# Mutating an antibody Fv against a Gudongella ACT domain-containing protein

The target, an ACT domain-containing protein from Gudongella (possibly one domain of it): MTKTLHAMVKNGPESLMRITGLMKRRGCEVKSLRLELDEDSSMSTLVITLGANDDEMDNIIMQMRRFQDVFQLIEKYN

The starting antibody Fv: VH: EVQLVESGGGLVQPGGSLRLSCATSGYTFTDYYIHWMRQAPGKGLEWVAGIEPEGGYASHNQRFMDRFTISVDKSTSTAYMQMNSLRAEDTAVYYCARDSLPLTGPGTDGFDVWGQGTLVTVSS VL: DIQMTQSPSSLSASVGDRVTITCRASQDISKYLNWYQQKPGKAPKLLIYYASKLQSGVPSRFSGSGSGTDYTLTISSLQPEDFATYYCQQVYIGSYTFGQGTKVEIK

This is the structural model for those sequences.
Amino acid sequence: MTKTLHAMVKNGPESLMRITGLMKRRGCEVKSLRLELDEDSSMSTLVITLGANDDEMDNIIMQMRRFQDVFQLIEKYN
Amino acid sequence: EVQLVESGGGLVQPGGSLRLSCATSGYTFTDYYIHWMRQAPGKGLEWVAGIEPEGGYASHNQRFMDRFTISVDKSTSTAYMQMNSLRAEDTAVYYCARDSLPLTGPGTDGFDVWGQGTLVTVSS
Amino acid sequence: DIQMTQSPSSLSASVGDRVTITCRASQDISKYLNWYQQKPGKAPKLLIYYASKLQSGVPSRFSGSGSGTDYTLTISSLQPEDFATYYCQQVYIGSYTFGQGTKVEIK
């Protein structure tokens, strides 16, 4: 089962390090990960596709909301 | 048994510094965030800061970010809060607590285990 | 920051009464709200997380509900041991704001 997350992140590389650390600690299968700078807002768009069920995704979302540099976190359907 | 024990509280003069400790046991320290809360006498709870112990990511309440710094020592399973430039309004019981979100599966999203608290008194 | 406003600030009730405490957030927090009980001289105890989920070991007379900005803690039949102060907490956005507390006194 795959799930996709979208977020805006303030400190691109530093945020990515914390998020990938979270994925490692939770044993999440990362299918794809993309980070692109948005020049207009000086924030980055993050898209992650994970192998996770609904409960695992809910837990991951709760953990990511703890990061003060992660914004507009939403789940997209595949 | 999961335990958190705060220490390092005491009497300090305004402008002084103090380092609080949160010694943990009974679980894998790096699997859970640690948070600090405070409670002034007769008042409500206030979140101060939190840290992810493996990566060292710290979150701070903006009210305290300039004066209070949170850190960890993974080798002793202990979290710390360095408090500088203390003021009378910082007088409170300080608690540490574990964030209960599990590694996999369904879980809680709350602070499930708290220490007993350590009193900090800022008085001339 | 998200402001959390609890109502009432205090109440008195009899054993067996249904007690309702409300918590309003200054913006939508999507059920990322916890409830705690604190007895005098003790650390807070987690009762409810994610607005309505009961923490392990908490009696079933406690329940939570709500969505968006408005949340409720209910004690269906107040017991003498429920004398305490109750706090809501948002965990939606990083400053993890607590409500100001509701003191419940037993008549």
């Amino acid at each position: 089962m795959t799930k996709t997350l979208h977020a805006m992140v303030k400190n691109g590389p530093e945020s990515l390090m914390r998020i990938t650390g979270l994925m490692k600690r939770r044993g999440c299968e990362v299918k794809s990960l993309r980070l692109e700078l948005d020049e207009d807002s000086s924030m980055s768009t993050l898209v992650i596709t994970l192998g996770a069920n609904d409960d695992e995704m809910d837990n991951i979302i709760m953990q990511m909301r703890r990061f003060q540099d992660v914004f507009q976190l939403i789940e997209k359907y595949n | 048994e999961v335990q958190l024990v705060e220490s390092g509280g005491g009497l300090v003069q305004p402008g002084g510094s103090l380092r609080l400790s949160c010694a943990t046991s009974g679980y894998t320290f790096t699997d859970y965030y640690i948070h600090w809360m405070r409670q002034a006498p007769g008042k409500g709870l206030e979140w101060v800061a939190g840290i992810e112990p493996e990566g060292g990511y710290a979150s701070h309440n903006q009210r305290f970010m300039d004066r209070f710094t949170i850190s960890v020592d993974k080798s002793t399973s202990t979290a710390y809060m360095q408090m500088n430039s203390l003021r009378a309004e910082d007088t409170a019981v300080y608690y540490c607590a574990r964030d209960s979100l599990p590694l996999t599966g369904p879980g809680t999203d709350g602070f499930d285990v708290w220490g007993q608290g350590t009193l900090v008194t800022v008085s001339s | 920051d998200i402001q959390m406003t609890q109502s009432p600030s205090s109440l008195s009730a009899s054993v067996g009464d249904r007690v309702t405490i409300t918590c309003r957030a200054s913006q939508d927090i999507s059920k990322y709200l916890n409830w705690y009980q604190q007895k005098p001289g003790k650390a807070p105890k987690l009762l409810i997380y994610y607005a309505s989920k009961l923490q392990s070991g908490v009696p079933s007379r406690f329940s939570g509900s709500g969505s968006g900005t408005d949340y409720t803690l209910t004690i269906s039949s107040l017991q003498p041991e429920d004398f305490a102060t109750y706090y809501c907490q948002q965990v939606y956005i990083g400053s993890y704001t607590f409500g100001q507390g509701t003191k419940v006194e037993i008549k």

The site on the target is mostly helical and rich in arginine. Arg18, Leu22, Arg25 and Arg26 form one part. Asn59, Ile61, Met62, Gln63, Arg65 and Arg66 form another, followed by loop residues Phe67, Gln68 and Asp69. Arginine offers both a charged tip for polar partners and a long side chain to pack against.

Antibody residues are labelled heavy or light and numbered sequentially along each chain; residues with neither label are the target's. At the start, heavy Asp99 and heavy Asp109 form salt bridges with Arg66, and heavy Glu52 forms one with Arg25. Each variant is made from, and compared with, the best design so far, called the incumbent. All structures are computed models, and the outcomes are predictions from scoring them, not measurements.

Variant 1. With phenylalanine in place of heavy Tyr32 and valine in place of heavy Leu101, the design is inferior by the score. Heavy Tyr32 has no steady target contact, whereas heavy Leu101, in CDR-H3, rests against Asn59, Met62, Gln63 and Arg66. The shorter valine may fail to span that patch, but the variant has no reliable pose to confirm this.

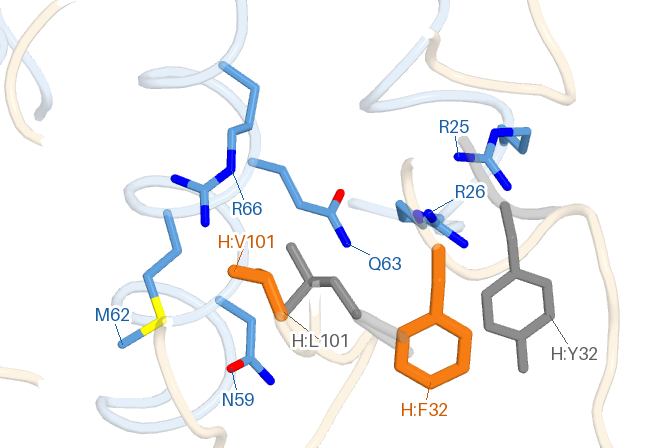
Valine at heavy 101 and phenylalanine at heavy 32 are orange, the old side chains gray, and target residues including Asn59, Met62, Gln63 and Arg66 blue. Here and below, any dashes link polar atoms that lie close in one sampled model; the text follows the consensus of the predictions, so the two can differ.

Variant 2. Glycine in place of heavy Tyr57, with phenylalanine in place of heavy Leu103, is inferior by the score. In CDR-H2, heavy Tyr57 lies against Arg18 and Phe67 and hydrogen-bonds to the Gln68 backbone, while the backbone of heavy Leu103 bonds to Arg26. The new complex is uncertain, but glycine has no side chain to replace the ring's packing.

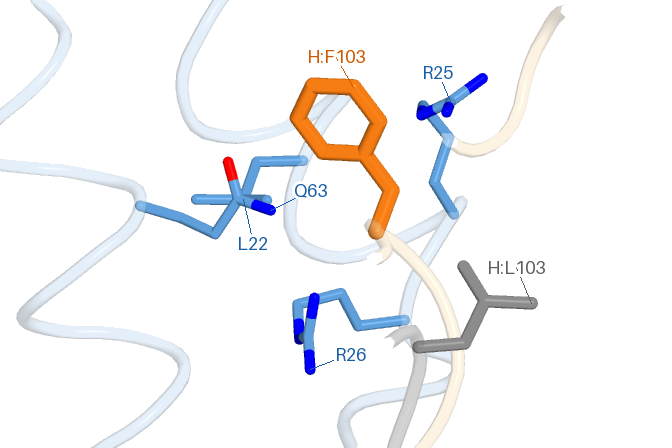
Phenylalanine in place of heavy Leu103, overlaid on the incumbent's pose near Leu22, Arg25, Arg26 and Gln63.

Variant 3. This variant has isoleucine in place of heavy Leu101 and methionine in place of light Tyr92; by the score it is inferior. Light Tyr92, in CDR-L3, leans on Arg65 in the incumbent. The new contacts are unresolved, so either the changed branching or the lost ring could be responsible.

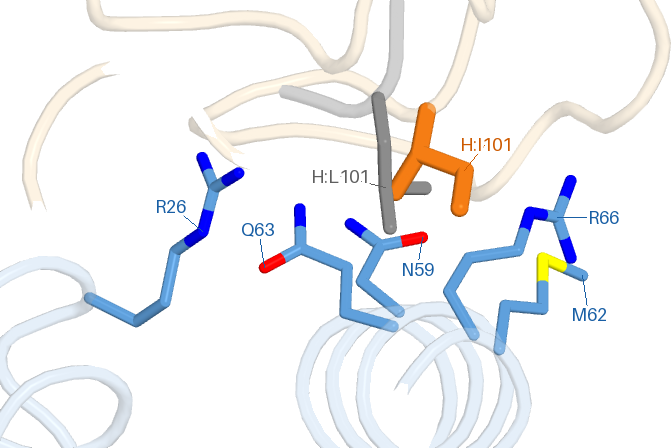
Isoleucine in place of heavy Leu101, with Asn59, Met62, Gln63 and Arg66.

Variant 4. Arginine in place of heavy Pro102 and lysine in place of light Tyr92 give an inferior score. The proline only grazes Arg26 and Asn59, and the tyrosine packs against Arg65. No trustworthy pose emerges, though two added positive charges plausibly suit this arginine-rich surface poorly.

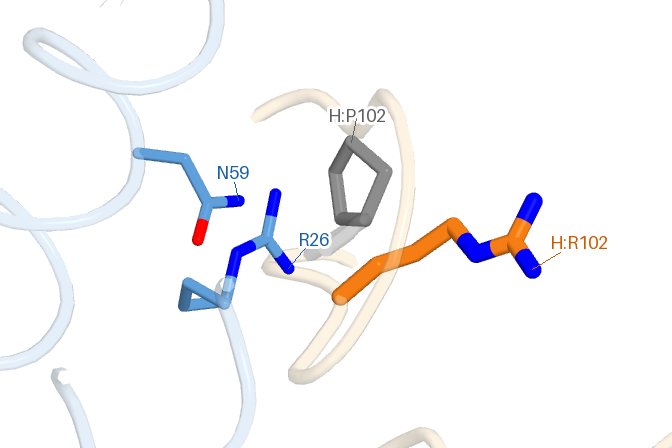
Arginine in place of heavy Pro102, with Arg26 and Asn59.

Variant 5. Valine in place of heavy Tyr57 comes with tyrosine in place of heavy Leu103, and the pair is inferior by the score. Valine probably cannot cover Arg18 and Phe67, and it has no hydroxyl to offer Gln68. Whether heavy 103 keeps its backbone bond to Arg26 is unknown, because the variant cannot be placed with confidence.

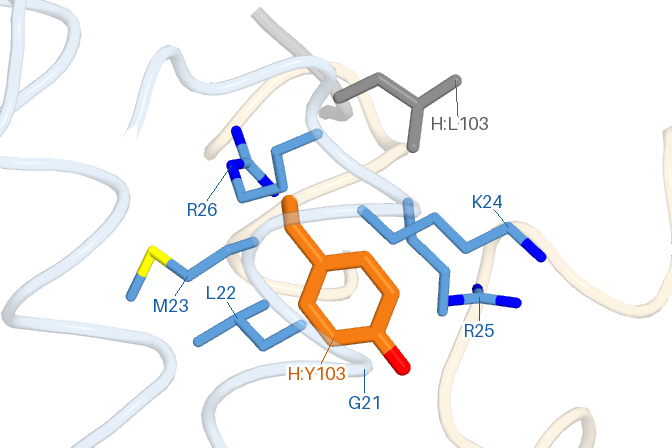
Tyrosine in place of heavy Leu103, overlaid on the incumbent's pose beside target residues Gly21 through Arg26.

Variant 6. Threonine in place of heavy Ala58, together with glutamine in place of heavy Leu103, is superior by the score. Heavy 58 makes no steady contact before or after. The glutamine keeps the backbone bond to Arg26 and adds packing against Arg25, which may help, although the two mutations are not tested apart. Both carry forward in the new incumbent.

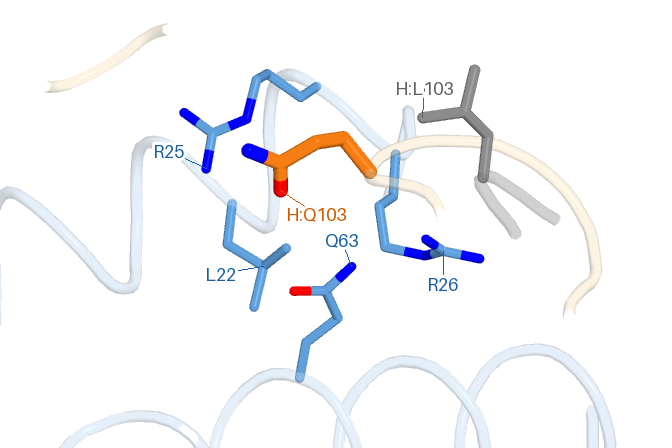
Glutamine in place of heavy Leu103 near Leu22, Arg25, Arg26 and Gln63, with the old binder overlaid on the new pose.

Variant 7. With isoleucine in place of heavy Gly107 and arginine in place of light Tyr32, the score is far inferior. The glycine brushes Asn59, and the CDR-L1 tyrosine lies against Arg65. Crowding in CDR-H3 and repulsion from Arg65 are reasonable guesses, with no dependable pose to check them.

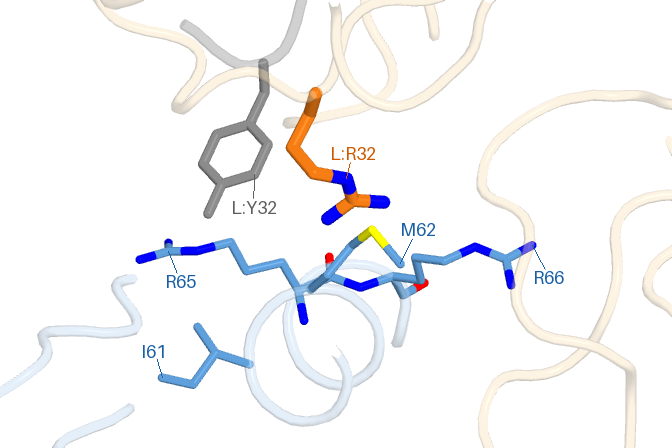
Arginine in place of light Tyr32, with Ile61, Met62, Arg65 and Arg66.

Variant 8. Glutamine in place of heavy Tyr57 and asparagine in place of light Ser95 prove far inferior by the score. The serine hardly reaches Gln68, while the tyrosine engages Arg18, Phe67 and Gln68. Glutamine can hydrogen-bond but lacks a broad flat face, so lost packing is a likely cost, though the new arrangement is unresolved.

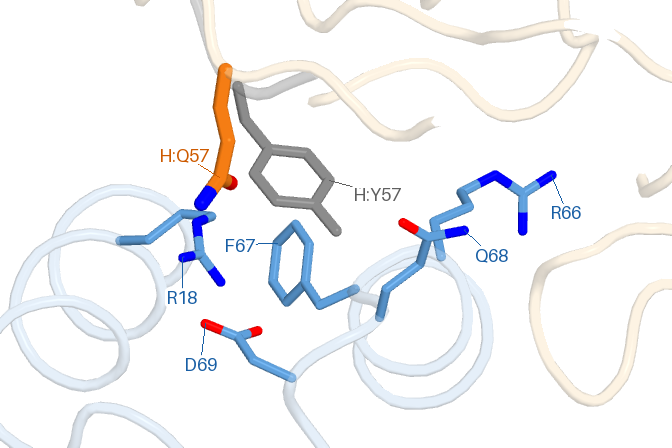
Glutamine in place of heavy Tyr57, overlaid on the incumbent's pose near Arg18, Phe67 and Gln68.

Variant 9. The mutations are serine in place of heavy Gly107 and glycine in place of light Tyr92, and the result is far inferior by the score. One adds a side chain near Asn59, and the other deletes the ring that meets Arg65. Either could also alter its loop's shape; the model settles on no reliable pose.

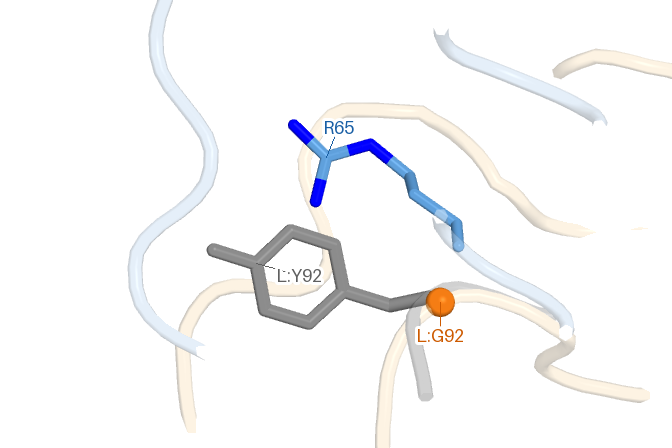
Glycine in place of light Tyr92, overlaid on the incumbent's pose beside Arg65.

Variant 10. Aspartate in place of heavy Gly105, plus serine in place of light Gly94, is far inferior by the score. In the incumbent these glycines hydrogen-bond through their backbones to Arg26 and Gln68 respectively. Glycine allows turns that other residues resist, which may matter more here than a complementary charge, but the variant's geometry is uncertain.

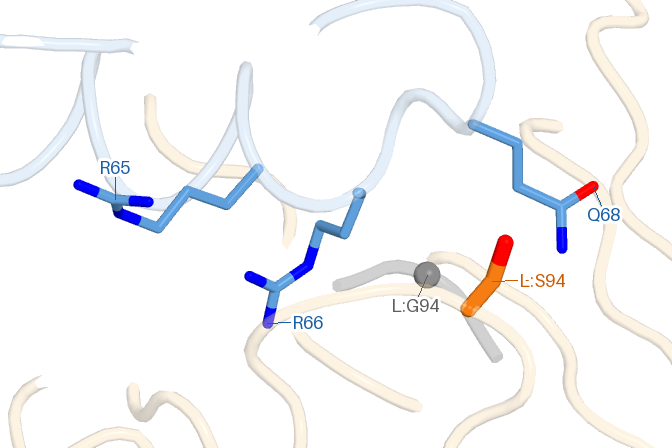
Serine in place of light Gly94, overlaid on the incumbent's pose near Arg65, Arg66 and Gln68.

Variant 11. A single mutation, aspartate in place of heavy Glu52, is far superior by the score and carries forward. The glutamate's starting salt bridge is already absent in the incumbent, and the aspartate has no steady contact either. Elsewhere, a backbone bond from heavy Gly107 to Asn59 appears, and one from heavy Pro102 to Gln63 disappears. The shorter acid may fit CDR-H2 better, but the contacts do not explain so large a gain.

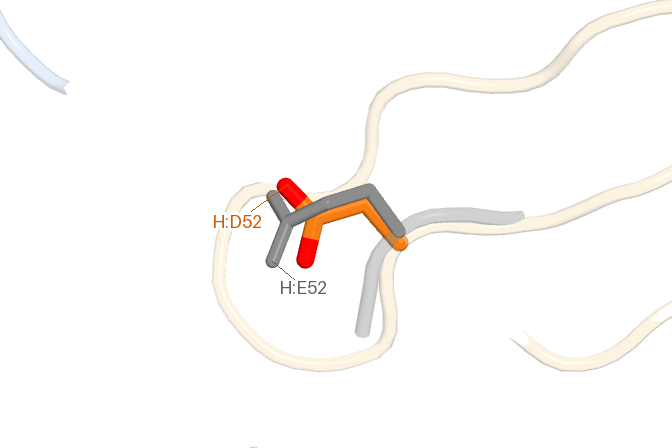
Aspartate in place of heavy Glu52, with no target residue near enough to draw.

Variant 12. Phenylalanine in place of heavy Tyr57 and isoleucine in place of heavy Leu101 make a design far inferior by the score. The first removes the hydroxyl available to the Gln68 backbone, and the second reshapes the side chain lying on Asn59, Met62, Gln63 and Arg66. Both look conservative, yet together they leave no convincing pose.

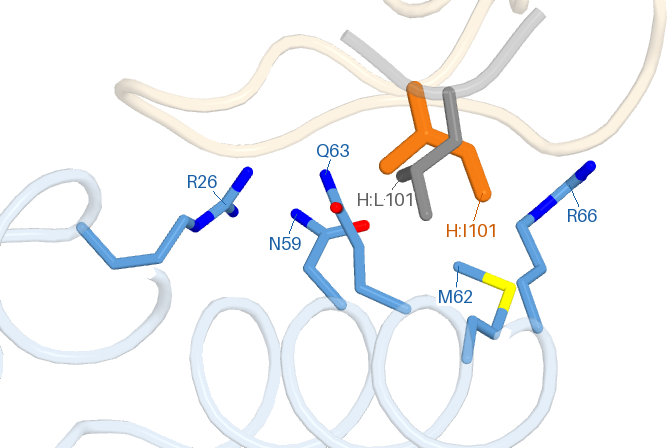
Isoleucine in place of heavy Leu101, shown with Arg26, Asn59, Met62, Gln63 and Arg66.

Variant 13. Phenylalanine in place of heavy Tyr57, now with glutamate in place of heavy Asp99, is far inferior by the score. Heavy Asp99 both packs against Arg66 and pairs with its charge. A longer acid might misalign that bridge, but the pose is uncertain, and the missing tyrosine hydroxyl is an equally good suspect.

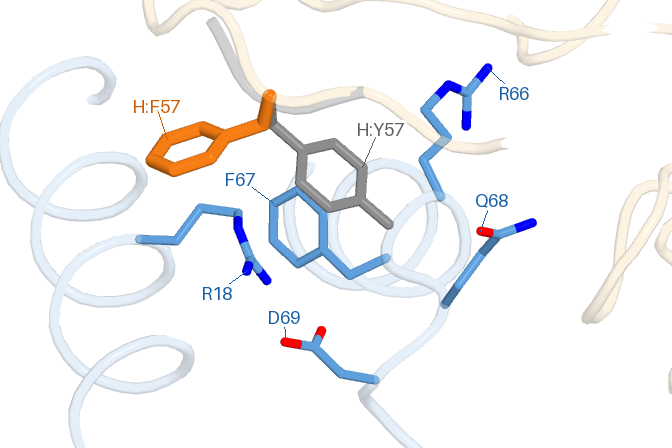
Phenylalanine in place of heavy Tyr57, overlaid on the incumbent's pose near Arg18, Phe67 and Gln68.

Variant 14. With glutamate in place of heavy Thr104 and leucine in place of light Tyr92, the variant is far inferior by the score. The old residues pack against Arg25 and Arg65 respectively, and neither replacement holds a steady contact. The pose shifts, heavy Asp99 loses its packing on Arg66, and heavy Pro102 and heavy Gly105 lose their backbone bonds to Arg26. The cost therefore seems to spread beyond the mutated positions.

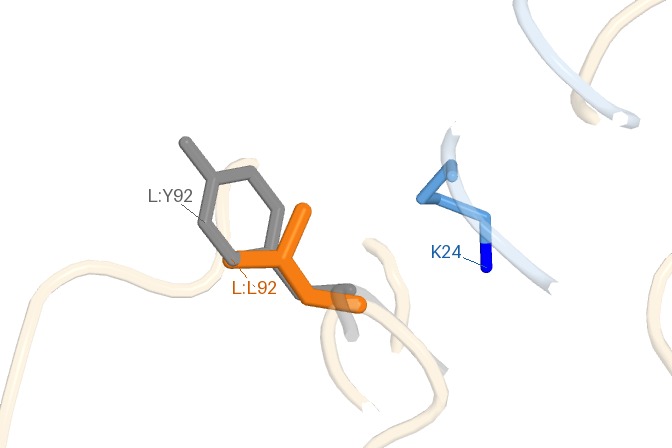
Leucine in place of light Tyr92, shown with target Lys24 and the old binder overlaid on the new pose.

Variant 15. Leucine in place of heavy Gln103 and methionine in place of light Val91 are superior by the score, and both enter the incumbent. The restored leucine trades a backbone bond to Arg26 for packing against Arg25 and Gln63, while light 91 moves its faint contact from Arg65 to Arg66. Arg25 also gains a salt bridge with heavy Asp52, a backbone bond from heavy Thr30 and packing from heavy Glu54. These gains may outweigh the lost packing of heavy Asp99 on Arg66 and heavy Thr104 on Arg25, and a lost backbone bond between light Gly94 and Arg65. Neither mutation can be credited alone.

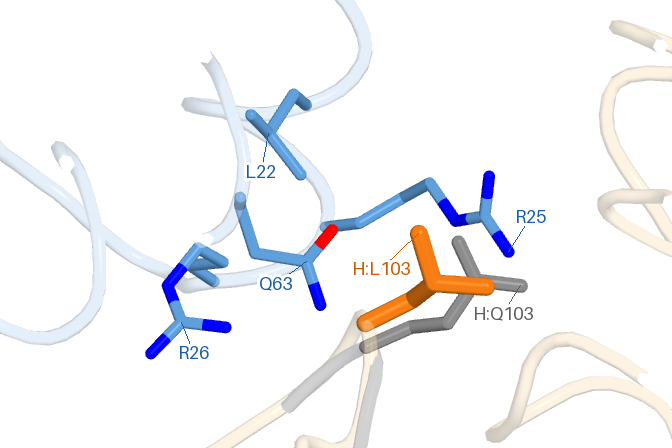
Leucine in place of heavy Gln103, with Leu22, Arg25, Arg26 and Gln63.

Variant 16. Glutamate in place of light Tyr96 scores as inferior. The tyrosine only skims Arg65 and Arg66, and the glutamate skims Arg66 without forming a salt bridge. Light Met91 gains packing on Arg66 and light Gly94 a backbone bond to Gln68, but heavy Tyr33 loses its packing on Arg66, and heavy Tyr57 its contacts with Phe67 and Gln68. The ring at light 96 may therefore help position the heavy chain's tyrosines.

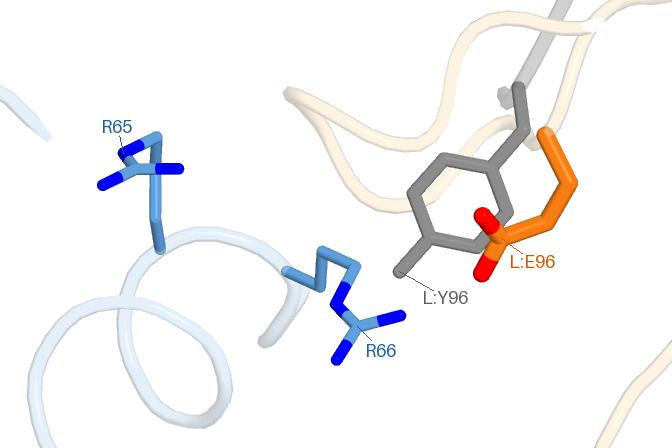
Glutamate in place of light Tyr96, with Arg65 and Arg66.

Variant 17. Phenylalanine in place of heavy Leu103, with asparagine in place of heavy Gly110, is far inferior by the score. The phenylalanine still meets Arg25 and Gln63 and adds a backbone bond to Arg26, while heavy 110 loses its slight touch on Arg66. Heavy Pro102 and heavy Gly105 gain backbone bonds to Asn59, but heavy Pro102 loses its bond to Arg26, and heavy Leu101 loses its Asn59 packing and Gln63 bond. Added bulk at either position may seat CDR-H3 less well.

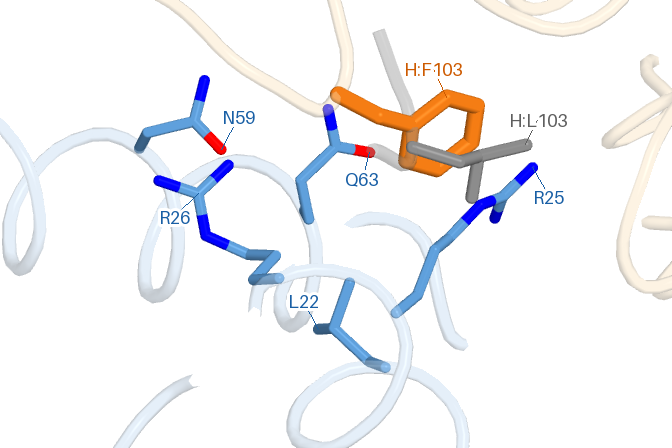
Phenylalanine in place of heavy Leu103, with Arg25, Arg26, Asn59 and Gln63.

The best design overall is variant 15, which is far superior to the start by the score and has a confidently predicted interface. It carries aspartate in place of heavy Glu52, threonine in place of heavy Ala58 and methionine in place of light Val91.

Its sequence: VH: EVQLVESGGGLVQPGGSLRLSCATSGYTFTDYYIHWMRQAPGKGLEWVAGIDPEGGYTSHNQRFMDRFTISVDKSTSTAYMQMNSLRAEDTAVYYCARDSLPLTGPGTDGFDVWGQGTLVTVSS VL: DIQMTQSPSSLSASVGDRVTITCRASQDISKYLNWYQQKPGKAPKLLIYYASKLQSGVPSRFSGSGSGTDYTLTISSLQPEDFATYYCQQMYIGSYTFGQGTKVEIK

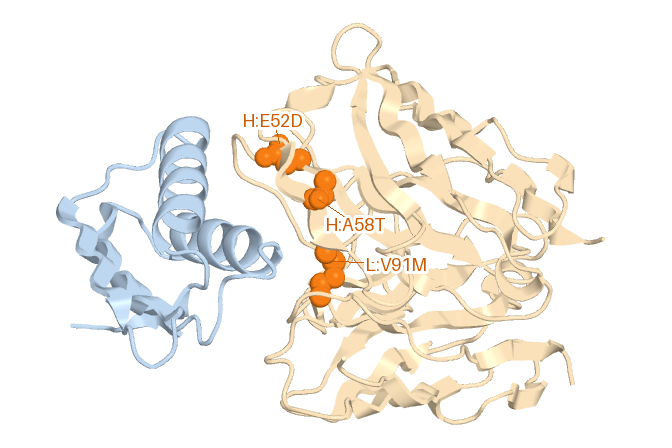
The final complex, with the target pale blue, the binder pale orange and the side chains that differ from the start as orange spheres.

Against this target, the predictions favor short, well-placed acids: heavy Asp52 for Arg25, and heavy Asp99 and heavy Asp109 for Arg66. They favor leucine at heavy 101 across Asn59, Met62, Gln63 and Arg66, and leucine or glutamine at heavy 103, depending on the surrounding sequence. Tyrosines supply much of the remaining packing, with heavy 57 on Arg18 and Phe67 and bonded to Gln68, heavy 33 on Arg66, and light 32 and light 92 on Arg65. The CDR-H3 backbone adds hydrogen bonds to Arg26, Asn59 and Gln63.

The predictions disfavor replacing interface tyrosines, adding positive charge, putting an aromatic ring at heavy 103 or giving the loop glycines side chains, though most of this evidence comes from paired mutations. Nor do they reward acid for its own sake: every variant that adds a new negative charge is inferior by the score, despite the target's many arginines.